Designing a minibinder against an actinomycete sulfotransferase

The site on this target, a sulfotransferase family protein from Actinomycetes, posed a problem of mixed chemistry. Its helices and loops placed aromatic and aliphatic side chains among acidic and basic ones. A binder had to cover nonpolar surface while finding partners for any charges it cut off from water.

Target sequence: MIASHQHRFVFLKTRKTAGTSVEIALSKVCGPDDVITEISPEDEKLRQAAGGRAPQNFQSPPQPRKAYNHMGAKATRDLLGAEVFDSYFTFAIERNPWDAVVSLYFWKYKDRDELPDFETYVQEIWIEQLANNRRLYRIRGKMVLDRVLRYENLDAELQEVWDHLRLPGEPDLPRAKGNARPAGHYRELYTPTSKDRVATVFADTIEAFGYEF

Starting minibinder, 93 residues: SSDDSDEFDNLLEMIAQKVIDLLEKNDLPELARMMKQRFRILDKIDSGEASYDDLFKISDAIIEYFDEIENEAADELDDLMDEYLYVRFRRRR

Predicted structure:
Amino acid sequence: MIASHQHRFVFLKTRKTAGTSVEIALSKVCGPDDVITEISPEDEKLRQAAGGRAPQNFQSPPQPRKAYNHMGAKATRDLLGAEVFDSYFTFAIERNPWDAVVSLYFWKYKDRDELPDFETYVQEIWIEQLANNRRLYRIRGKMVLDRVLRYENLDAELQEVWDHLRLPGEPDLPRAKGNARPAGHYRELYTPTSKDRVATVFADTIEAFGYEF
Amino acid sequence: SSDDSDEFDNLLEMIAQKVIDLLEKNDLPELARMMKQRFRILDKIDSGEASYDDLFKISDAIIEYFDEIENEAADELDDLMDEYLYVRFRRRR
């Protein structure tokens, strides 16, 4: 999560949506009073190499808890206060759920000698954690962000955010999680059964954003 | 071999117990109870006594609790569940 008082925005980081690359790009325009939450040690190295501002202001007394990675809208609004959260430009990213599940699968088993069978992965592992991205941008089931960007058009949509906020420079999106597969490759892993399971689990996201297989 | 099967069964039990202990340590007893049920349903699927529909029902119910998990505990839980599935995959081979 990034909350910029200087630029009056809140970025909520969803899972498997290039959120770390966007967070690093946004951290480069942040000032000393902006809230920047911690990320993994590996990703902090990428942030430092890219010239991004380090985590700061994520633990602010008298708050009993620190701000954290993948922090949702409810918790962020409680942290910042309603007046700040409701007046800032709030945004997150969503992704085609069939593509996101495949991305998670390869990421989780990237260091193993073999990949588990993908059909079994979809049936037995809790891909429902990715479906919970919808709670990051909702409060009591209601959409509360000003914008949810589409991963599939991220360069253009992030440029629109830069222009809207009048941020300095241009968005510079390194491939921070850089194992890009060819567009549409994810369709090759699915059977009718695993396709339908993902469709059921992500039904709210598919309907809200008009995603198709 | 049966010796390899027993070793994988012991690993699966150990990982499942680590998941339960992690959730109880983090004051998530309801999620721990639901995860116990989920592991039992997986065993019943292996014996033909349950279906993937039974697994989906408990998994869908578990999603309501994911926001209650602190980041470090959530990361550890994900790692344990990834290992659990991988051990199940290897056992089946």
């Amino acid at each position: 999560m990034i909350a910029s008082h200087q630029h009056r925005f809140v970025f909520l980081k969803t899972r498997k949506t290039a959120g770390t690359s966007v967070e690093i790009a946004l951290s480069k325009v942040c000032g000393p009073d902006d809230v920047i939450t911690e990320i993994s040690p590996e990703d902090e190295k990428l942030r430092q190499a890219a010239g991004g501002r380090a985590p700061q202001n994520f633990q602010s007394p008298p708050q009993p808890r620190k701000a954290y990675n993948h922090m949702g809208a409810k918790a962020t609004r409680d942290l910042l206060g309603a007046e700040v959260f409701d007046s800032y430009f709030t945004f997150a990213i969503e992704r085609n759920p069939w593509d996101a599940v495949v991305s998670l699968y390869f990421w989780k088993y990237k260091d193993r000698d073999e990949l588990p069978d993908f059909e079994t992965y979809v049936q037995e592992i809790w891909i429902e954690q990715l479906a919970n991205n919808r709670r990051l941008y909702r409060i009591r089931g209601k959409m509360v962000l000003d914008r949810v960007l589409r991963y599939e058009n991220l360069d253009a949509e992030l440029q629109e955010v830069w222009d809207h906020l009048r941020l300095p420079g241009e968005p510079d999106l390194p491939r921070a999680k850089g194992n890009a597969r060819p567009a549409g490759h994810y369709r090759e892993l699915y059977t009718p059964t695993s396709k339908d399971r993902v469709a059921t689990v992500f039904a709210d996201t598919i309907e809200a954003f008009g995603y198709e297989f | 071999s049966s010796d390899d099967s027993d070793e994988f069964d012991n690993l699966l039990e150990m990982i499942a117990q680590k998941v339960i202990d992690l959730l109880e340590k983090n004051d998530l007893p309801e999620l721990a109870r639901m995860m116990k049920q989920r592991f039992r349903i997986l065993d019943k699927i292996d014996s033909g006594e349950a279906s993937y529909d039974d697994l989906f029902k408990i998994s869908d119910a578990i999603i309501e609790y994911f926001d209650e998990i602190e980041n470090e505990a959530a990361d550890e839980l994900d790692d344990l569940m990834d290992e659990y599935l991988y051990v199940r995959f290897r056992r089946r081979r």

All structures and all changes in binding were computed, and none was checked by measurement. A script chose the substitutions, and each mutant was built from the running best and compared with it. Below, target residues are identified as such, and all others belong to the binder.

Mutant 1. The substitution p.Tyr52Arg, in helix 3, was predicted to destabilize the complex. Both side chains lay against target Gln123 and Glu124, and arginine replaced a hydrogen bond to the latter with a salt bridge. Leu42, however, lost contact with that glutamate. The charge pair may not have compensated for the missing aromatic ring.

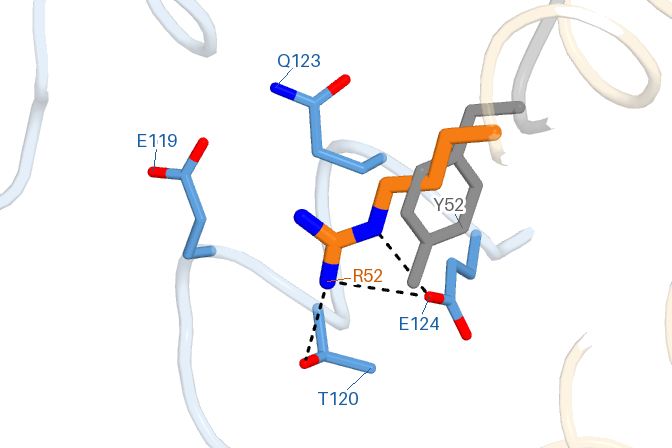
The p.Tyr52Arg site, with the old side chain gray, the new one orange, and target residues, including Gln123 and Glu124, blue. Dashes in these pictures mark polar contacts in a single prediction; the description keeps to bonds found in a majority of the models.

Mutant 2. Together, p.Glu64Ile, p.Asn71Gly and p.Arg93Leu were predicted to be tolerated, without gain. Position 64, in helix 3, had hardly reached the target. In the loops, glycine gave up a hydrogen bond to the backbone of target Asn69, and leucine traded a salt bridge with target Glu114 for simple contact. Either these bonds mattered little or the effects cancelled. The starting design remained the running best.

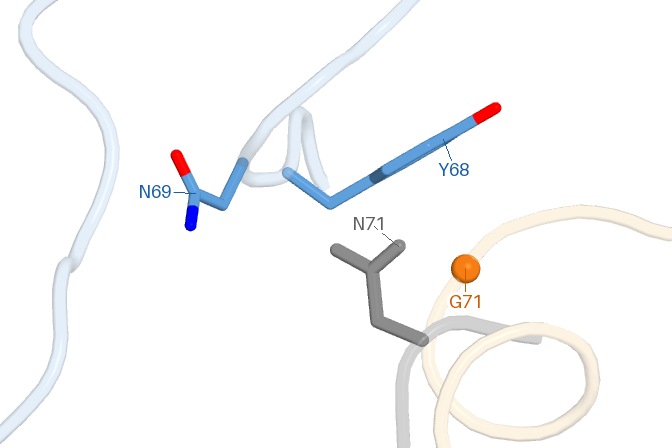
The p.Asn71Gly site beside target Tyr68 and Asn69.

Mutant 3. Combining p.Asp78Gln, p.Asp82Trp and p.Glu83Gly in helix 4 brought a large predicted loss, and the binder could not be placed reliably. Asp82 had formed a salt bridge with target Lys108, while the other two acids were peripheral. Losing that bridge, adding bulk or loosening the helix with glycine could each have contributed.

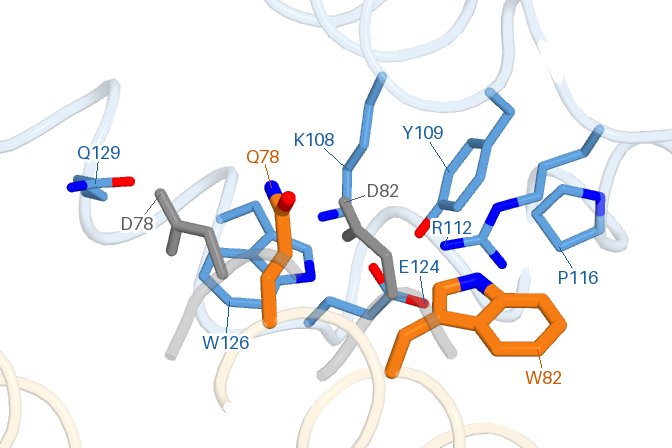
The p.Asp82Trp and p.Asp78Gln sites with target Lys108, Tyr109, Trp126 and Gln129.

Mutant 4. In helix 4, p.Leu85Glu was predicted to be severely damaging and left no dependable model of the complex. Leucine had rested against target Tyr121, Glu124 and Ile125. A carboxylate in those surroundings would probably have been partly buried beside another acid.

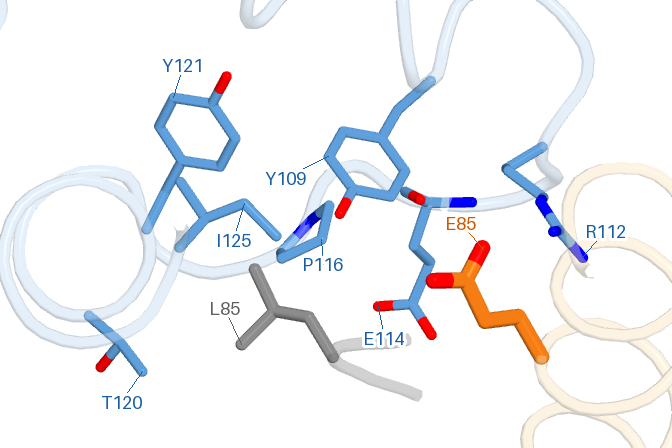
The p.Leu85Glu mutant laid onto the earlier pose, near target Tyr109, Tyr121 and Ile125.

Mutant 5. With p.Glu70Asp, p.Ala74Tyr and p.Phe89Trp, the design was a better predicted binder. In the loop before helix 4, Glu70 had paired with target Arg65. The shorter Asp70 instead formed a salt bridge with target Arg135 and hydrogen bonds to target Tyr68 and the backbone of target Gly72. In helix 4, Tyr74 brushed the target, and Trp89 kept phenylalanine's contacts with target Glu114, Leu115 and Pro116. Elsewhere, Arg38 and Ser59 gained bonds to target Glu128, and Leu85 left target Tyr121 and Glu124. This comparison could not divide the credit, and all three substitutions entered the running best.

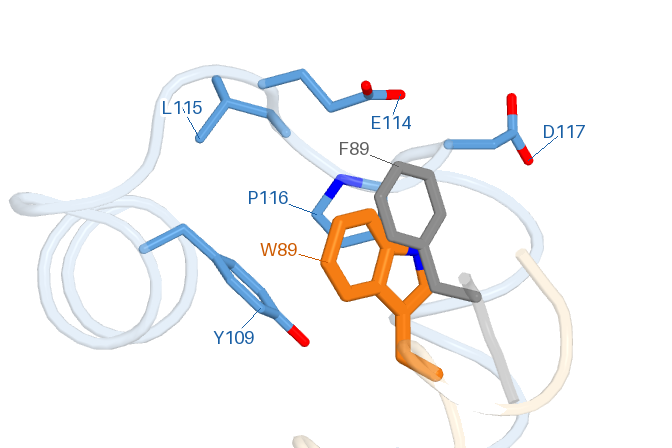
The p.Phe89Trp site with target Glu114, Leu115 and Pro116.

Mutant 6. The predicted effect of p.Leu42Met, p.Ala73Ser and p.Trp89Arg was strongly negative. Met42, in helix 2, largely withdrew from target Glu124, and position 73 made no lasting contact either way. Arg89 bonded to target Tyr109 and Glu124 but no longer covered target Glu114 and Leu115. Lost aromatic packing was a plausible cause, though not an isolated one.

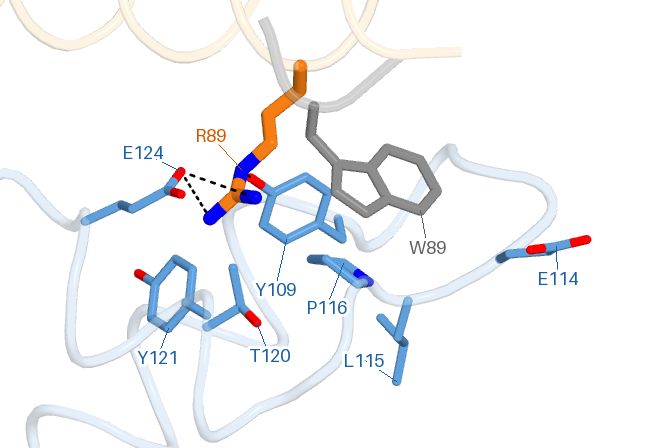
The p.Trp89Arg site with target Tyr109, Pro116 and Glu124.

Mutant 7. The reversion p.Tyr74Ala gave a far poorer predicted binder. Tyrosine had only grazed target Arg15, Asn132 and Arg135, too lightly to explain so large an effect. Without it, however, Arg38 and Ser59 lost their bonds to target Glu128, suggesting that the ring helped to seat the whole binder.

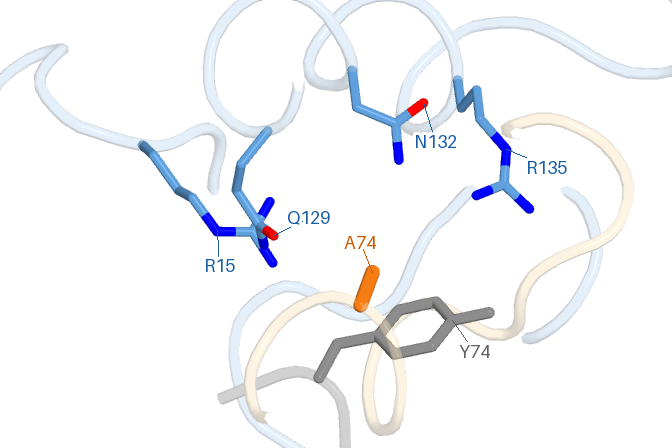
The p.Tyr74Ala site with target Arg15, Asn132 and Arg135.

Mutant 8. In the loop, p.Asp70Gln was predicted to destabilize the complex greatly. Glutamine still made hydrogen bonds to target Tyr68 and Gly72 but, being neutral, lost the salt bridge with target Arg135. Asp67 took over that partner, which apparently could not replace a short acid at position 70.

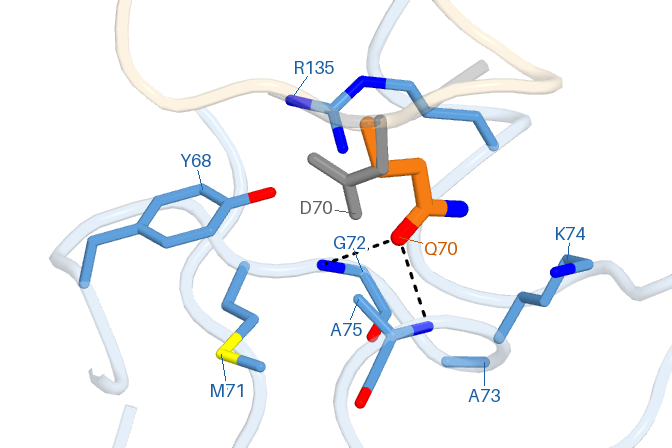
The p.Asp70Gln site with target Tyr68, Gly72 and Arg135.

Mutant 9. Applied to the current running best, p.Leu85Glu produced a predicted gain and was carried forward. Glutamate kept leucine's contacts with target Ile125 and Trp126, adding a salt bridge with target Lys108 and a hydrogen bond to the backbone of target Trp126. The contrast with mutant 4 probably reflected altered surroundings: since mutant 5, position 85 had no longer pressed against target Glu124, and a carboxylate there could find partners.

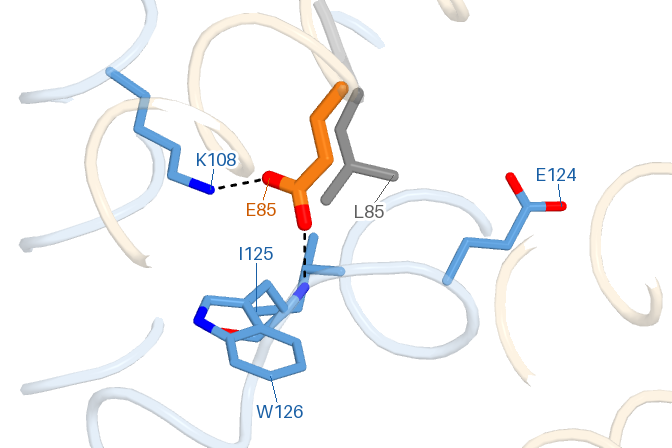
The p.Leu85Glu site with target Lys108, Ile125 and Trp126.

Mutant 10. A large predicted loss followed p.Asp67Tyr, p.Asp82Trp and p.Arg93His. These removed salt bridges with target Arg134, Lys108 and Glu114, respectively. Tyr67 met target Arg135, and Trp82 spread over a patch including target Leu104, Tyr109 and Tyr121. The added packing seemingly did not repay the lost charge pairs, although no single substitution could be blamed.

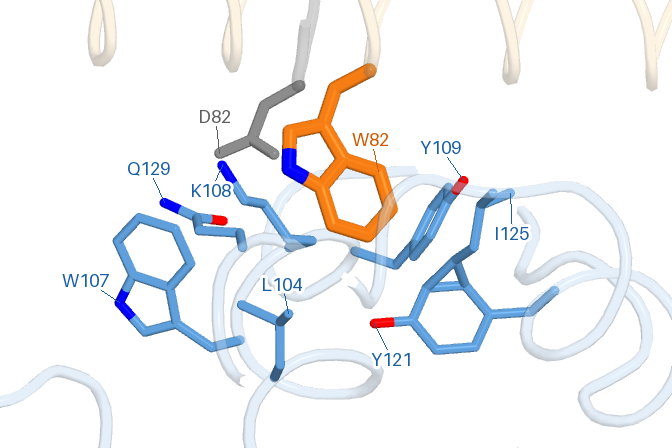
The p.Asp82Trp site with target Leu104, Lys108, Tyr109 and Tyr121.

Mutant 11. In helix 2, p.Arg38Ser was predicted to be highly damaging. Arginine had bonded to the backbone of target Ile125, leaned on target Trp126 and paired with target Glu128. Serine kept none of these contacts and the binder shifted, suggesting that the long cationic side chain had been an anchor.

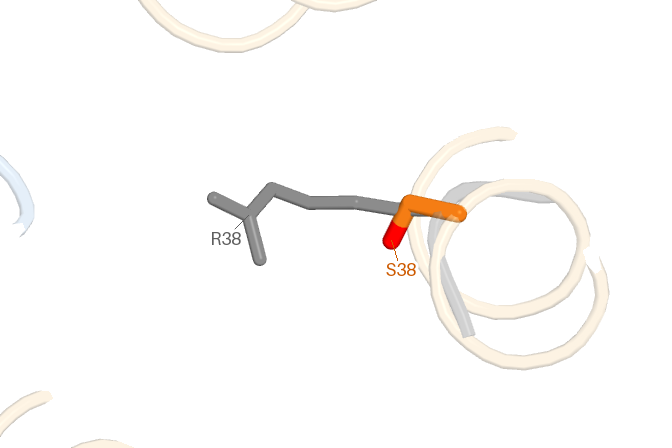
The p.Arg38Ser site, with the old binder laid onto the new pose and no target residue near enough to draw.

Mutant 12. The combination of p.Arg38Leu, p.Leu77Gln and p.Tyr86Met made a much poorer predicted binder, with no trustworthy bound arrangement. Leu77 had contacted target Trp126, and Tyr86 had lain against target Tyr109 and Arg112. Given mutant 11, losing Arg38 might have sufficed, but the two helix 4 substitutions could also have hurt.

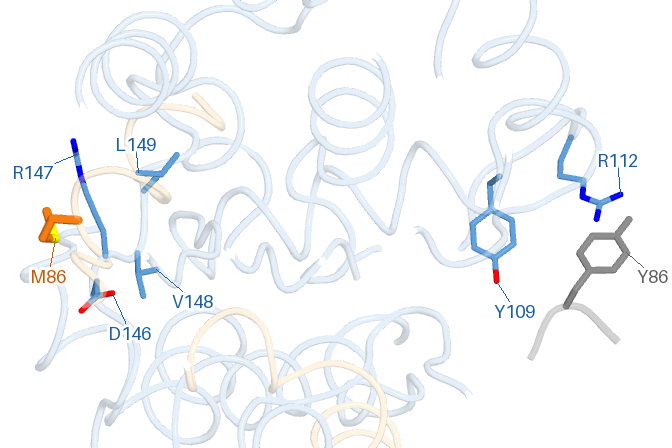
The p.Tyr86Met site, with the mutant laid onto the earlier pose, near target Tyr109 and Arg112.

Mutant 13. For p.Leu77Phe, the predicted effect was negative. Both side chains touched target Trp126, but Ile62, Asp82 and Trp89 lost contacts with target Glu128, Gln129 and Tyr109, respectively. The larger ring perhaps disturbed the surrounding fit.

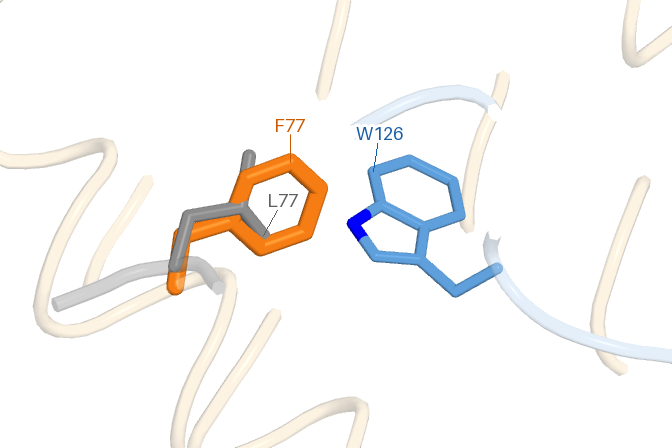
The p.Leu77Phe site beside target Trp126.

Mutant 14. The reversion p.Asp70Glu caused a large predicted loss, and the binder's placement became uncertain. Charge was conserved, so the extra methylene probably did not fit among target Tyr68, Gly72 and Arg135. The starting design had accommodated glutamate here, but with a different partner.

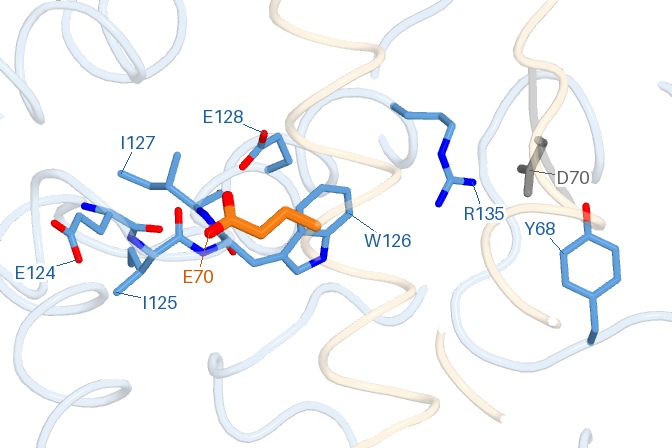
The p.Asp70Glu mutant laid onto the earlier pose, with target Tyr68, Glu128 and Arg135.

Mutant 15. In helix 3, p.Phe66Met was predicted to be neutral and was not retained. Methionine preserved contact with target Trp126 and Asn132, lost it with target Glu128, and gained a hydrogen bond from its own backbone to target Asn132. A flexible nonpolar chain apparently served about as well as the ring.

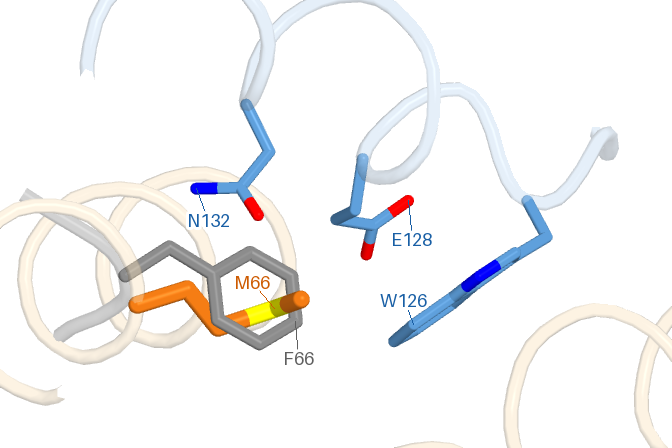
The p.Phe66Met site with target Trp126, Glu128 and Asn132.

The best design overall was mutant 9, a far better predicted binder than the start. It carried p.Glu70Asp, p.Ala74Tyr, p.Leu85Glu and p.Phe89Trp.

Final sequence: SSDDSDEFDNLLEMIAQKVIDLLEKNDLPELARMMKQRFRILDKIDSGEASYDDLFKISDAIIEYFDEIDNEAYDELDDLMDEYEYVRWRRRR

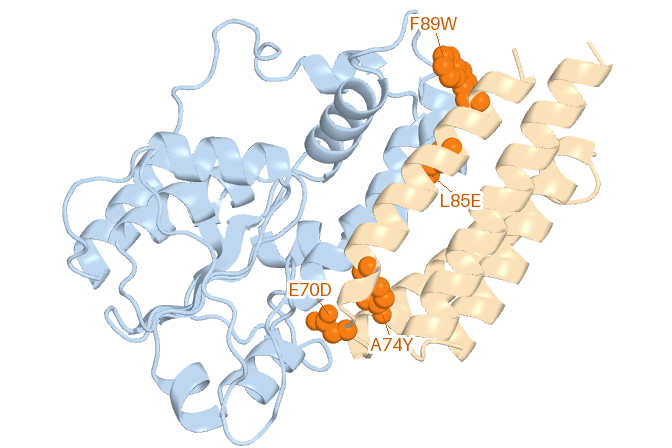
The final complex, with the target pale blue, the binder pale orange and the side chains that differ from the start as orange spheres.

The predictions favored a nonpolar cluster around target Trp126, bordered by well-placed charges. In that cluster, which included Met35, Ile62 and Met81, leucine was preferred to phenylalanine at 77, while phenylalanine or methionine served at 66. Single substitutions supported arginine at 38 facing target Glu128, aspartate at 70 facing target Arg135, and tyrosines at 52 and 74. Glutamate at 85, facing target Lys108, was favored only once the substitutions of mutant 5 were present. Support for an acid at 82 and an aromatic ring at 89 was less direct, resting on combined substitutions. The changes to avoid, by these predictions, were shortening Arg38, lengthening Asp70, removing the ring at 52 or 74, and trading several salt bridges for bulk.